# Fitting a nanobody to SRP19

How does a protein grip a surface where oily and charged side chains sit side by side? Covering a hydrophobic patch releases water, which is favorable, but covering a charge strips away water that a partner must replace. Our target, the archaeal signal recognition particle 19 kDa protein (SRP19), poses this problem with isoleucines set among basic and acidic residues.

Every structure and effect we discuss comes from computational prediction, and real binding may differ.

Here is the target: MPDKSKIVIWPIYFDAARSRDEGRMVSREYAINEPNLDMIITASIKSGLKPEIEREKKHPKTWHKPEAAGRILVAKKGSKSATLKKIAGSLKMKYKKQATGKRG

And here is the starting nanobody: QVQLVQSGGGLVQAGGSLRLSCAASVRMSGIYIIGWYRQAPGKQRELVADISYDGSIDYADSGKGRFTISRDNAKNTVYLQMNRLKPEDTAVYYCHAYLNTRPVEEAWGQGTQVTVSS

Folding the sequences together gives this model.
Amino acid sequence: MPDKSKIVIWPIYFDAARSRDEGRMVSREYAINEPNLDMIITASIKSGLKPEIEREKKHPKTWHKPEAAGRILVAKKGSKSATLKKIAGSLKMKYKKQATGKRG
Amino acid sequence: QVQLVQSGGGLVQAGGSLRLSCAASVRMSGIYIIGWYRQAPGKQRELVADISYDGSIDYADSGKGRFTISRDNAKNTVYLQMNRLKPEDTAVYYCHAYLNTRPVEEAWGQGTQVTVSS
Repeated sequence: MPDKSKIVIWPIYFDAARSRDEGRMVSREYAINEPNLDMIITASIKSGLKPEIEREKKHPKTWHKPEAAGRILVAKKGSKSATLKKIAGSLKMKYKKQATGKRG
Repeated sequence: QVQLVQSGGGLVQAGGSLRLSCAASVRMSGIYIIGWYRQAPGKQRELVADISYDGSIDYADSGKGRFTISRDNAKNTVYLQMNRLKPEDTAVYYCHAYLNTRPVEEAWGQGTQVTVSS
């Protein structure tokens, strides 16, 4: 059986406070404040994905922030960009306070 | 390994009510999402309602306004209160959870038949 390719998704991909050079991978309108692993896991599930969770993995750009540790792997459905937008949509729906960034 | 033990269900007349229970063998803090799916004969399994780790609740349109999901953290139990039941609600109802484990595991309850007579 052919293997399905998987993509790695880090919480910083959705972090409104980071530039793209700092690891954000969605536009700021799709980003939220202070994303964490549990939020990403929940949002990926709500987007119809089946995440594999790797809590101990550390991103090179966030290794010093324990609250930012961990990543998920999901089967690619369409492009990586499309997959990230699905997750971002679910994040904004469930975490409206953090998504709006009200007054900053 | 984790068990979801369902109770409740049965036969009820249209317009009636039932409460389903699902007791987990782990604390609610060990669960990302717990809720209910249903499957009618010849149909695909569909979400009914769930509660996420942060307490947020989602309802499918089919039961919105009639069904209420809740949990009792002290008893590691989730409930589905089903009111104003219709024959279209007839299905096997399954408790389901995504667990906060390494790796993440899914658990399914054994299924509970709900039959709504007209």

Numbering runs sequentially along each chain and follows no antibody scheme. At the outset, the binder's CDR1 lies against the target helix carrying Asp38, Ile41 and Ile45. CDR2 meets the target's Lys46, Lys94 and Tyr95, while CDR3 reaches Ile45, Ile53 and Arg55. Each variant is built on the running best and compared with it.

## CDR1 and CDR2 along the helix

We begin with two swaps, Y32L and D58E. The binder's Tyr32 hydrogen bonds to the target's Asp38 and Arg55 and rests against Asp38, Ile41 and Ile53. Its Asp58 forms salt bridges with Lys46 and Lys94. If both swaps were made, binding would probably be improved, so this becomes the running best. Leu32 touches only Ile41, and Glu58 pairs only with Lys46. Those lost contacts hardly explain a gain, and we cannot credit either swap separately.

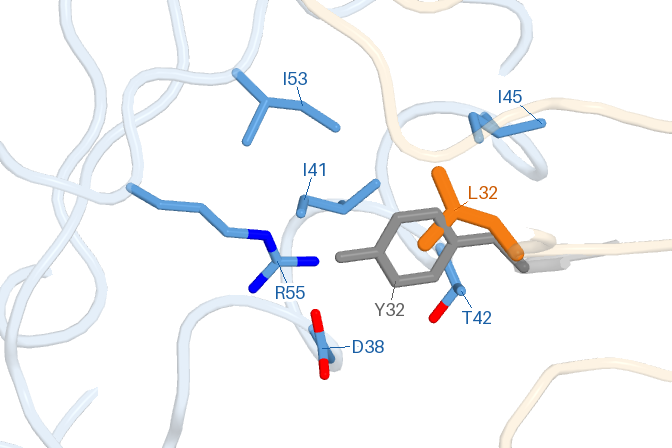
Y32L near the target's Asp38, Ile41, Ile53 and Arg55, with the old side chain gray, the new one orange and target residues blue, as in all the close-ups. Each close-up shows one of several predicted models, with close polar atoms joined by dashes; the discussion ignores those that don't recur across predictions.

Next come I33R and D50S. The binder's Ile33 lies on the target's Thr42 and Ile45, and its Asp50 pairs with Lys46. The binder bearing these swaps is predicted to stick far worse than the running best, and we drop them. It finds no reliable placement on the target. Putting a charge on a hydrophobic patch and removing a lysine's partner are both plausible causes.

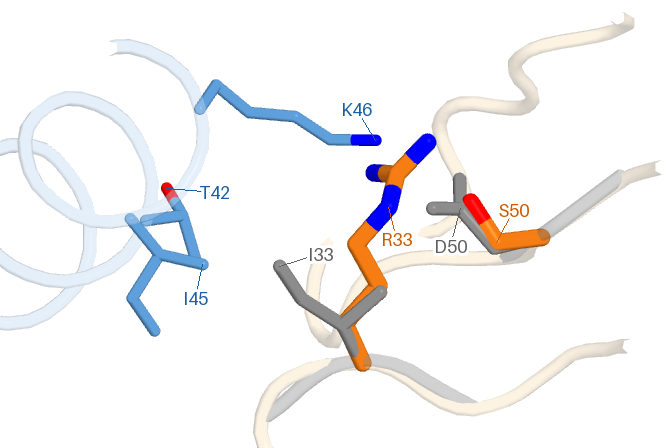
I33R and D50S, with the variant laid onto the earlier design's pose, beside the target's Thr42, Ile45 and Lys46.

## Around the target's Arg55 and Lys94

Now take N100D, in CDR3, where the binder's Asn100 hydrogen bonds to the target's Arg55. The computed call is better, and we carry the swap forward. Asp100 makes a salt bridge with Arg55, and the binder's Arg102 gains a hydrogen bond to the backbone of the target's Ile53. Aspartate has nearly the shape of asparagine, so it likely adds attraction without spoiling the fit.

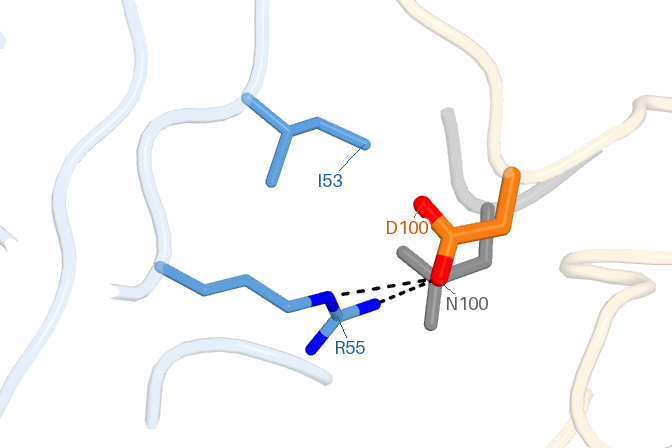
N100D with the target's Ile53 and Arg55.

In CDR2 we try S52T. In the running best, the binder's Ser52 only grazes the target's Thr42 and Lys94. All told, the variant is predicted to bind more weakly, so serine stays. Thr52 just brushes Thr42, and the binder's Asp54 loses contact with the target's Tyr95. The added methyl may nudge the loop in this setting.

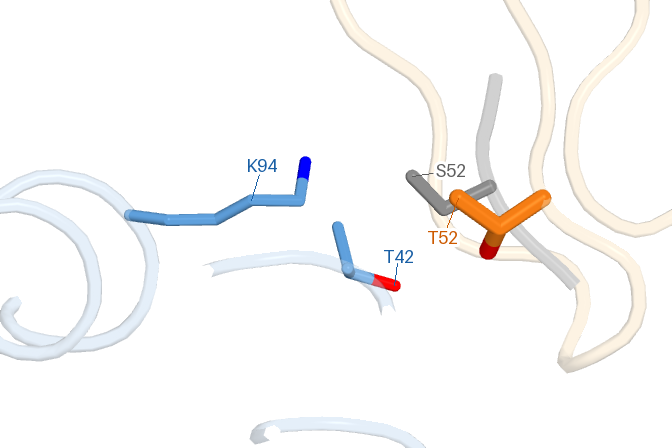
S52T with the target's Thr42 and Lys94.

We then combine S52N with D100E, changing that same serine and the aspartate paired with the target's Arg55. This variant may well bind less tightly than the running best, by prediction, and we set it aside. The binder docks differently: Glu100 pairs with the target's Lys94, and Asn52 skims Ile45 and Gly48. Perhaps the longer acid suits Arg55 poorly, but either swap could drive the move.

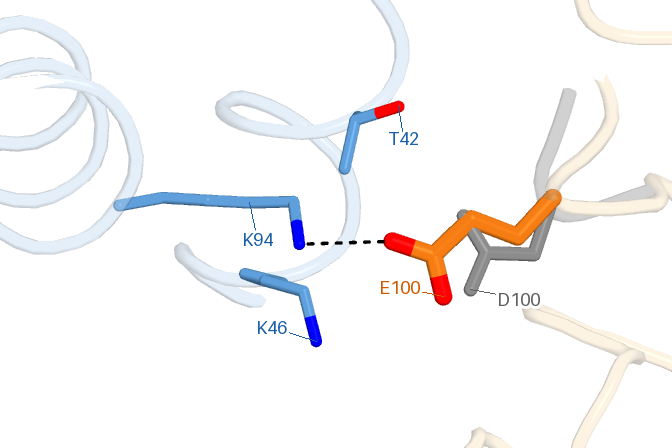
D100E, with the old binder laid onto the new pose, near the target's Thr42, Lys46 and Lys94.

Consider S56D, where the binder's Ser56 lightly touches the target's Lys94 and Tyr95. If this swap were made, binding would probably be compromised, so we keep serine. Asp56 does lean on Lys94 and form a salt bridge with it. Meanwhile, the binder's Arg102 gains a bridge to the target's Glu54 but loses its hydrogen bond to the Ile53 backbone. That loss, or crowding of negative charge in CDR2, may outweigh the new pairings.

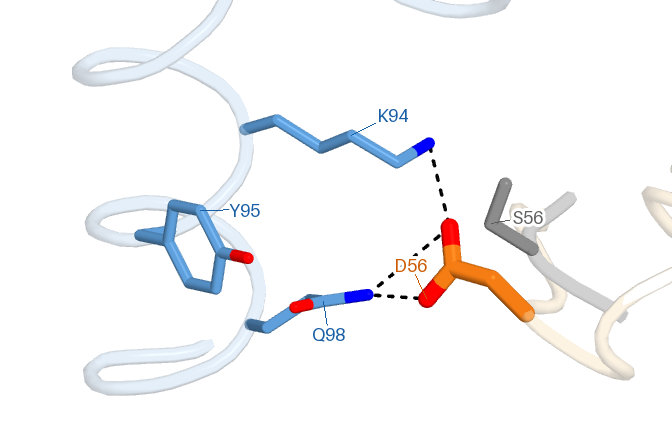
S56D with the target's Lys94, Tyr95 and Gln98.

## The target's Ile45 and Lys46

Our next swap is Y98R. The binder's Tyr98 sits against the target's Ile45. The binder bearing arginine here is expected to stick far worse than the running best, so tyrosine remains. No dependable docking arrangement emerges. Isoleucine offers a charge nothing in exchange for lost water, which probably makes the aromatic ring a much better neighbor.

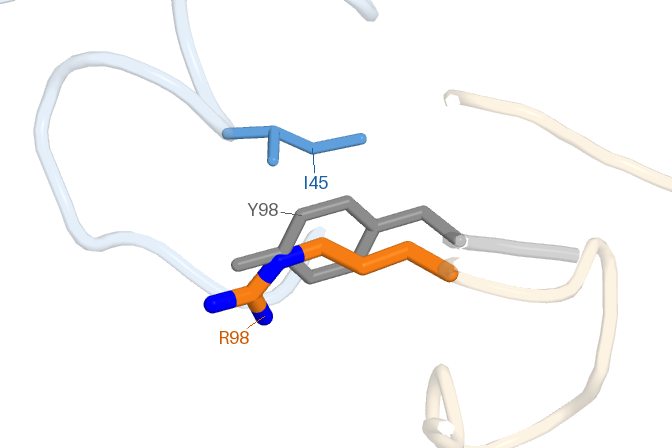
Y98R with the target's Ile45.

D50N changes only the binder's Asp50, partner of the target's Lys46. The computed call is far worse, and the swap is discarded. The binder again lacks a convincing placement. Since asparagine keeps the size and removes the charge, the charge appears essential. Its loss could also have been enough to undo the earlier I33R and D50S variant.

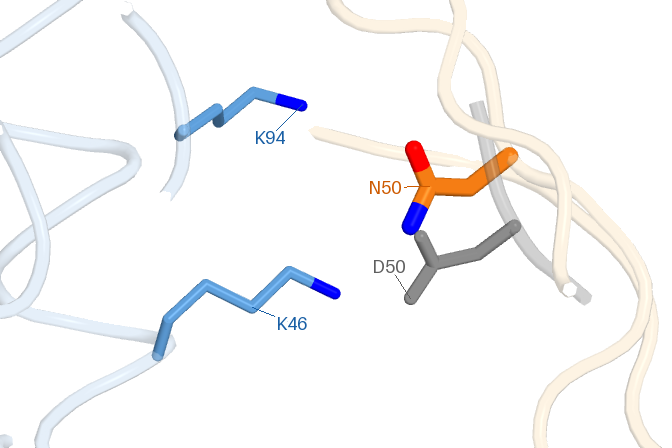
D50N with the target's Lys46 and Lys94.

## CDR3 along the target's strand

With D100S, we return to the binder aspartate that pairs with the target's Arg55. All told, this variant is predicted to bind more weakly, and aspartate stays. Ser100 still hydrogen bonds to Arg55, while the binder's Asp54 slips off the target's Tyr95. Serine and asparagine both trail aspartate, suggesting that a neutral hydrogen bond is worth less here than a salt bridge.

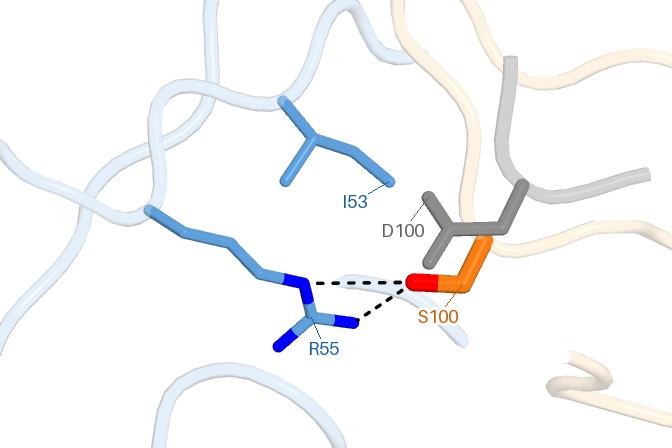
D100S with the target's Ile53 and Arg55.

Now P103R, at a binder proline with no lasting target contact. Taken alone, this swap is predicted to give far tighter binding, and it joins the running best. Arg103 forms a salt bridge with the target's Glu52, despite coming close to the like charge of Lys6. The binder's Arg102 now pairs with Glu52 too. Further away, its Tyr53 settles against the target's Thr42, and its Asp54 exchanges contact with Tyr95 for a bridge to Lys94. The added charge probably suits this acidic strand, and removing proline may also let the loop seat better.

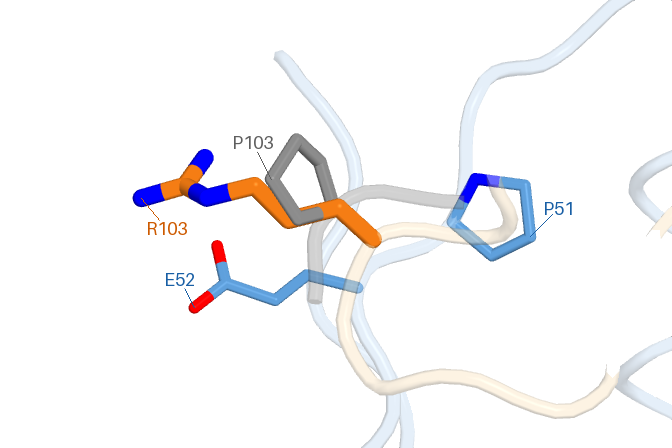
P103R with the target's Pro51 and Glu52.

Next door we try V104W. The binder's Val104 nestles among the target's Ile45, Pro51 and Ile53. If this swap were made, binding would probably be severely compromised, so valine stays. Trp104 lies against Lys50 and Pro51, away from both isoleucines. The binder also loses the contacts of Tyr53 with Thr42 and of Asp54 with Lys94. The ring seems too large for the hollow that valine fills.

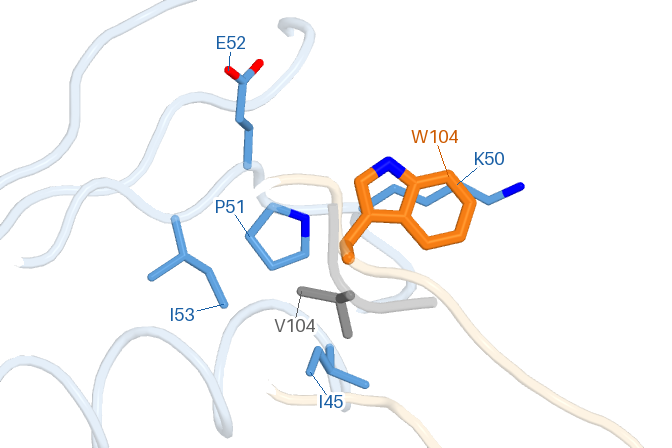
V104W with the target's Ile45, Lys50, Pro51, Glu52 and Ile53.

## CDR2 and its neighbors

We revisit S52T, now that the binder's Ser52 hydrogen bonds to the target's Lys94 in the running best. The binder bearing threonine is expected to stick about as well, and we retain serine. Thr52 gives up the hydrogen bond and rests against the target's Thr42, apparently an even trade. This swap was unfavorable before Arg103 arrived, so its effect seems to depend on the rest of the interface.

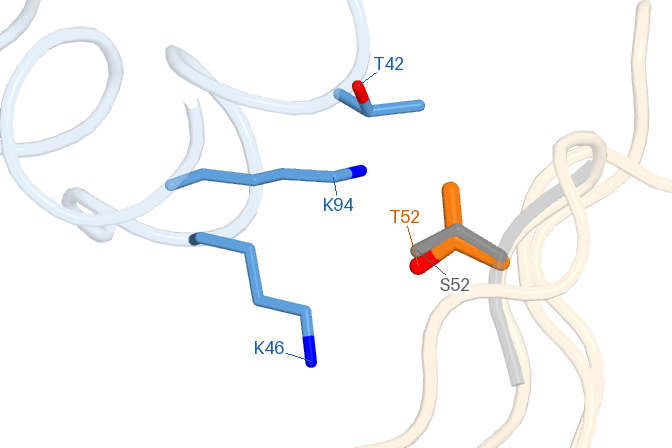
S52T with the target's Thr42, Lys46 and Lys94.

S52N replaces the same serine, with its hydrogen bond to the target's Lys94. The computed call is no real difference, and the running best stands. Asn52 also turns to Thr42, suggesting that this hydrogen bond is replaceable. That casts some suspicion on D100E in the earlier pair, though the background has since changed.

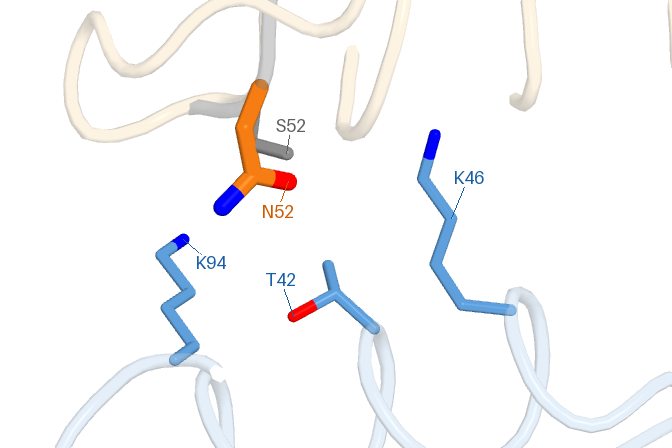
S52N with the target's Thr42, Lys46 and Lys94.

In CDR3, L99I alters a binder leucine that has no consistent contact with the target. All told, the variant is predicted to bind no differently, and we keep leucine. Ile99 also stays clear of the target, so the change in branching probably has little to act on.

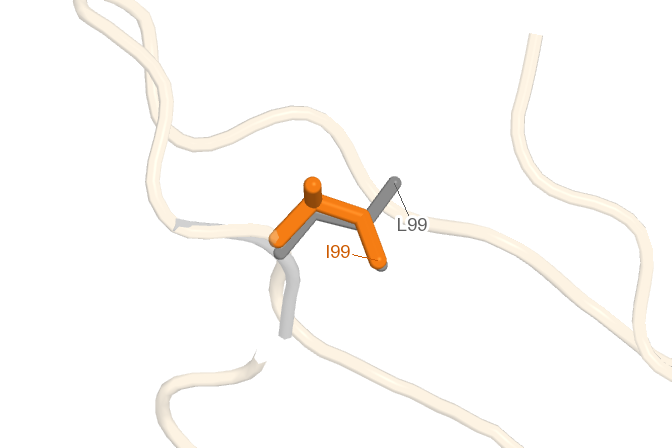
L99I, with no target residue close enough to be drawn.

Now we pair I33L with S52G. The binder's Ile33 covers the target's Thr42 and Ile45, and its Ser52 hydrogen bonds to Lys94. By prediction, this variant may well bind less tightly than the running best, and neither swap is kept. Leu33 touches Thr42 and Lys46 but leaves Ile45, and Gly52 makes no sustained contact. The binder's Tyr53 also parts from Thr42, and its Asp54 from Lys94. Poorer cover of Ile45 or a floppier CDR2 could be responsible.

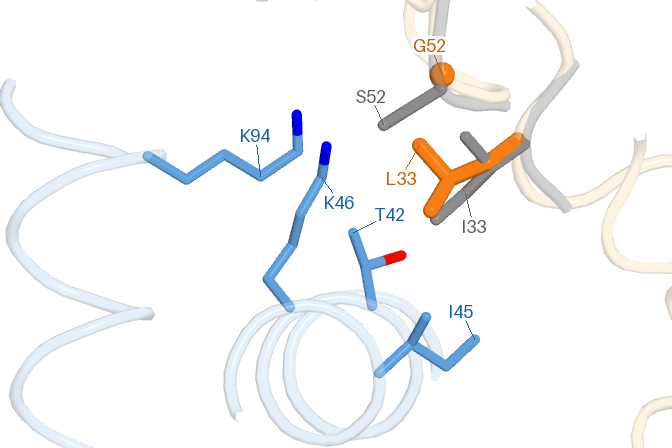
I33L and S52G with the target's Thr42, Ile45, Lys46 and Lys94.

Then there is S56L, where the binder's Ser56 now hydrogen bonds to the target's Lys94. If this swap were made, binding would probably be about unchanged, so serine stays. Leu56 lies against Lys94 and Tyr95, while the binder's Asp54 loses its bridge to Lys94. New hydrophobic contact plausibly offsets the lost polar ones.

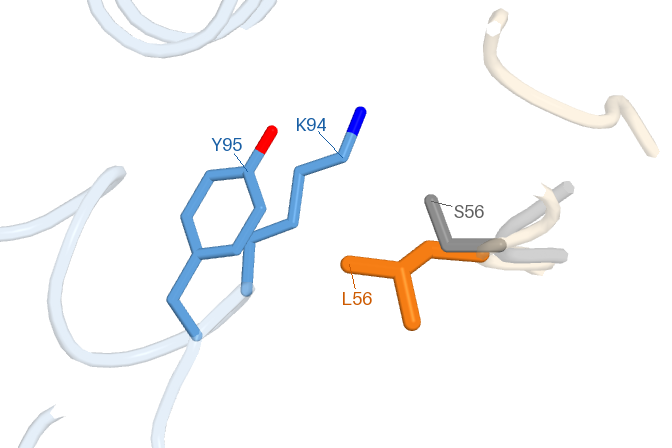
S56L with the target's Lys94 and Tyr95.

## The whole interface

Our best design carries Y32L, D58E, N100D and P103R. It has a confidently modelled interface and is predicted to bind far better than the starting nanobody.

Here is its sequence: QVQLVQSGGGLVQAGGSLRLSCAASVRMSGILIIGWYRQAPGKQRELVADISYDGSIEYADSGKGRFTISRDNAKNTVYLQMNRLKPEDTAVYYCHAYLDTRRVEEAWGQGTQVTVSS

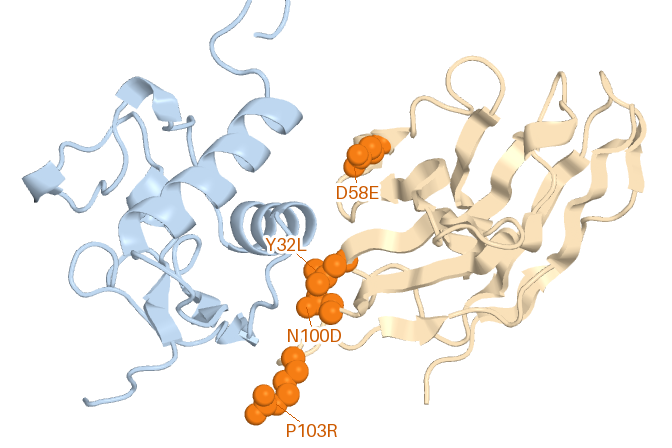
The final complex, with the target pale blue, the binder pale orange and side chains that differ from the start as orange spheres.

So what does this target want? The predictions favor snug, uncharged cover for its Ile45, supplied by the binder's Ile33, Tyr98 and Val104. The binder's Leu32 covers nearby Ile41, although it was only tested together with Glu58.

Around that center, they favor well-placed opposite charges. The binder needs an acid at position 50 for the target's Lys46, which Glu58 also reaches, and does best with aspartate at 100 for Arg55. Arginine at 103 meets the target's Glu52, while the binder's Arg102 engages Glu52, Glu54 and the Ile53 backbone. Binder positions 52, 56 and 99 tolerate some variation in this design, without predicted gain.

The predictions argue against arginine at binder position 98, a bulky ring at 104, and neutral replacements at 50 or 100. They also warn against adding a charge just because a partner is nearby: aspartate at 56 finds the target's Lys94, yet is expected to weaken binding.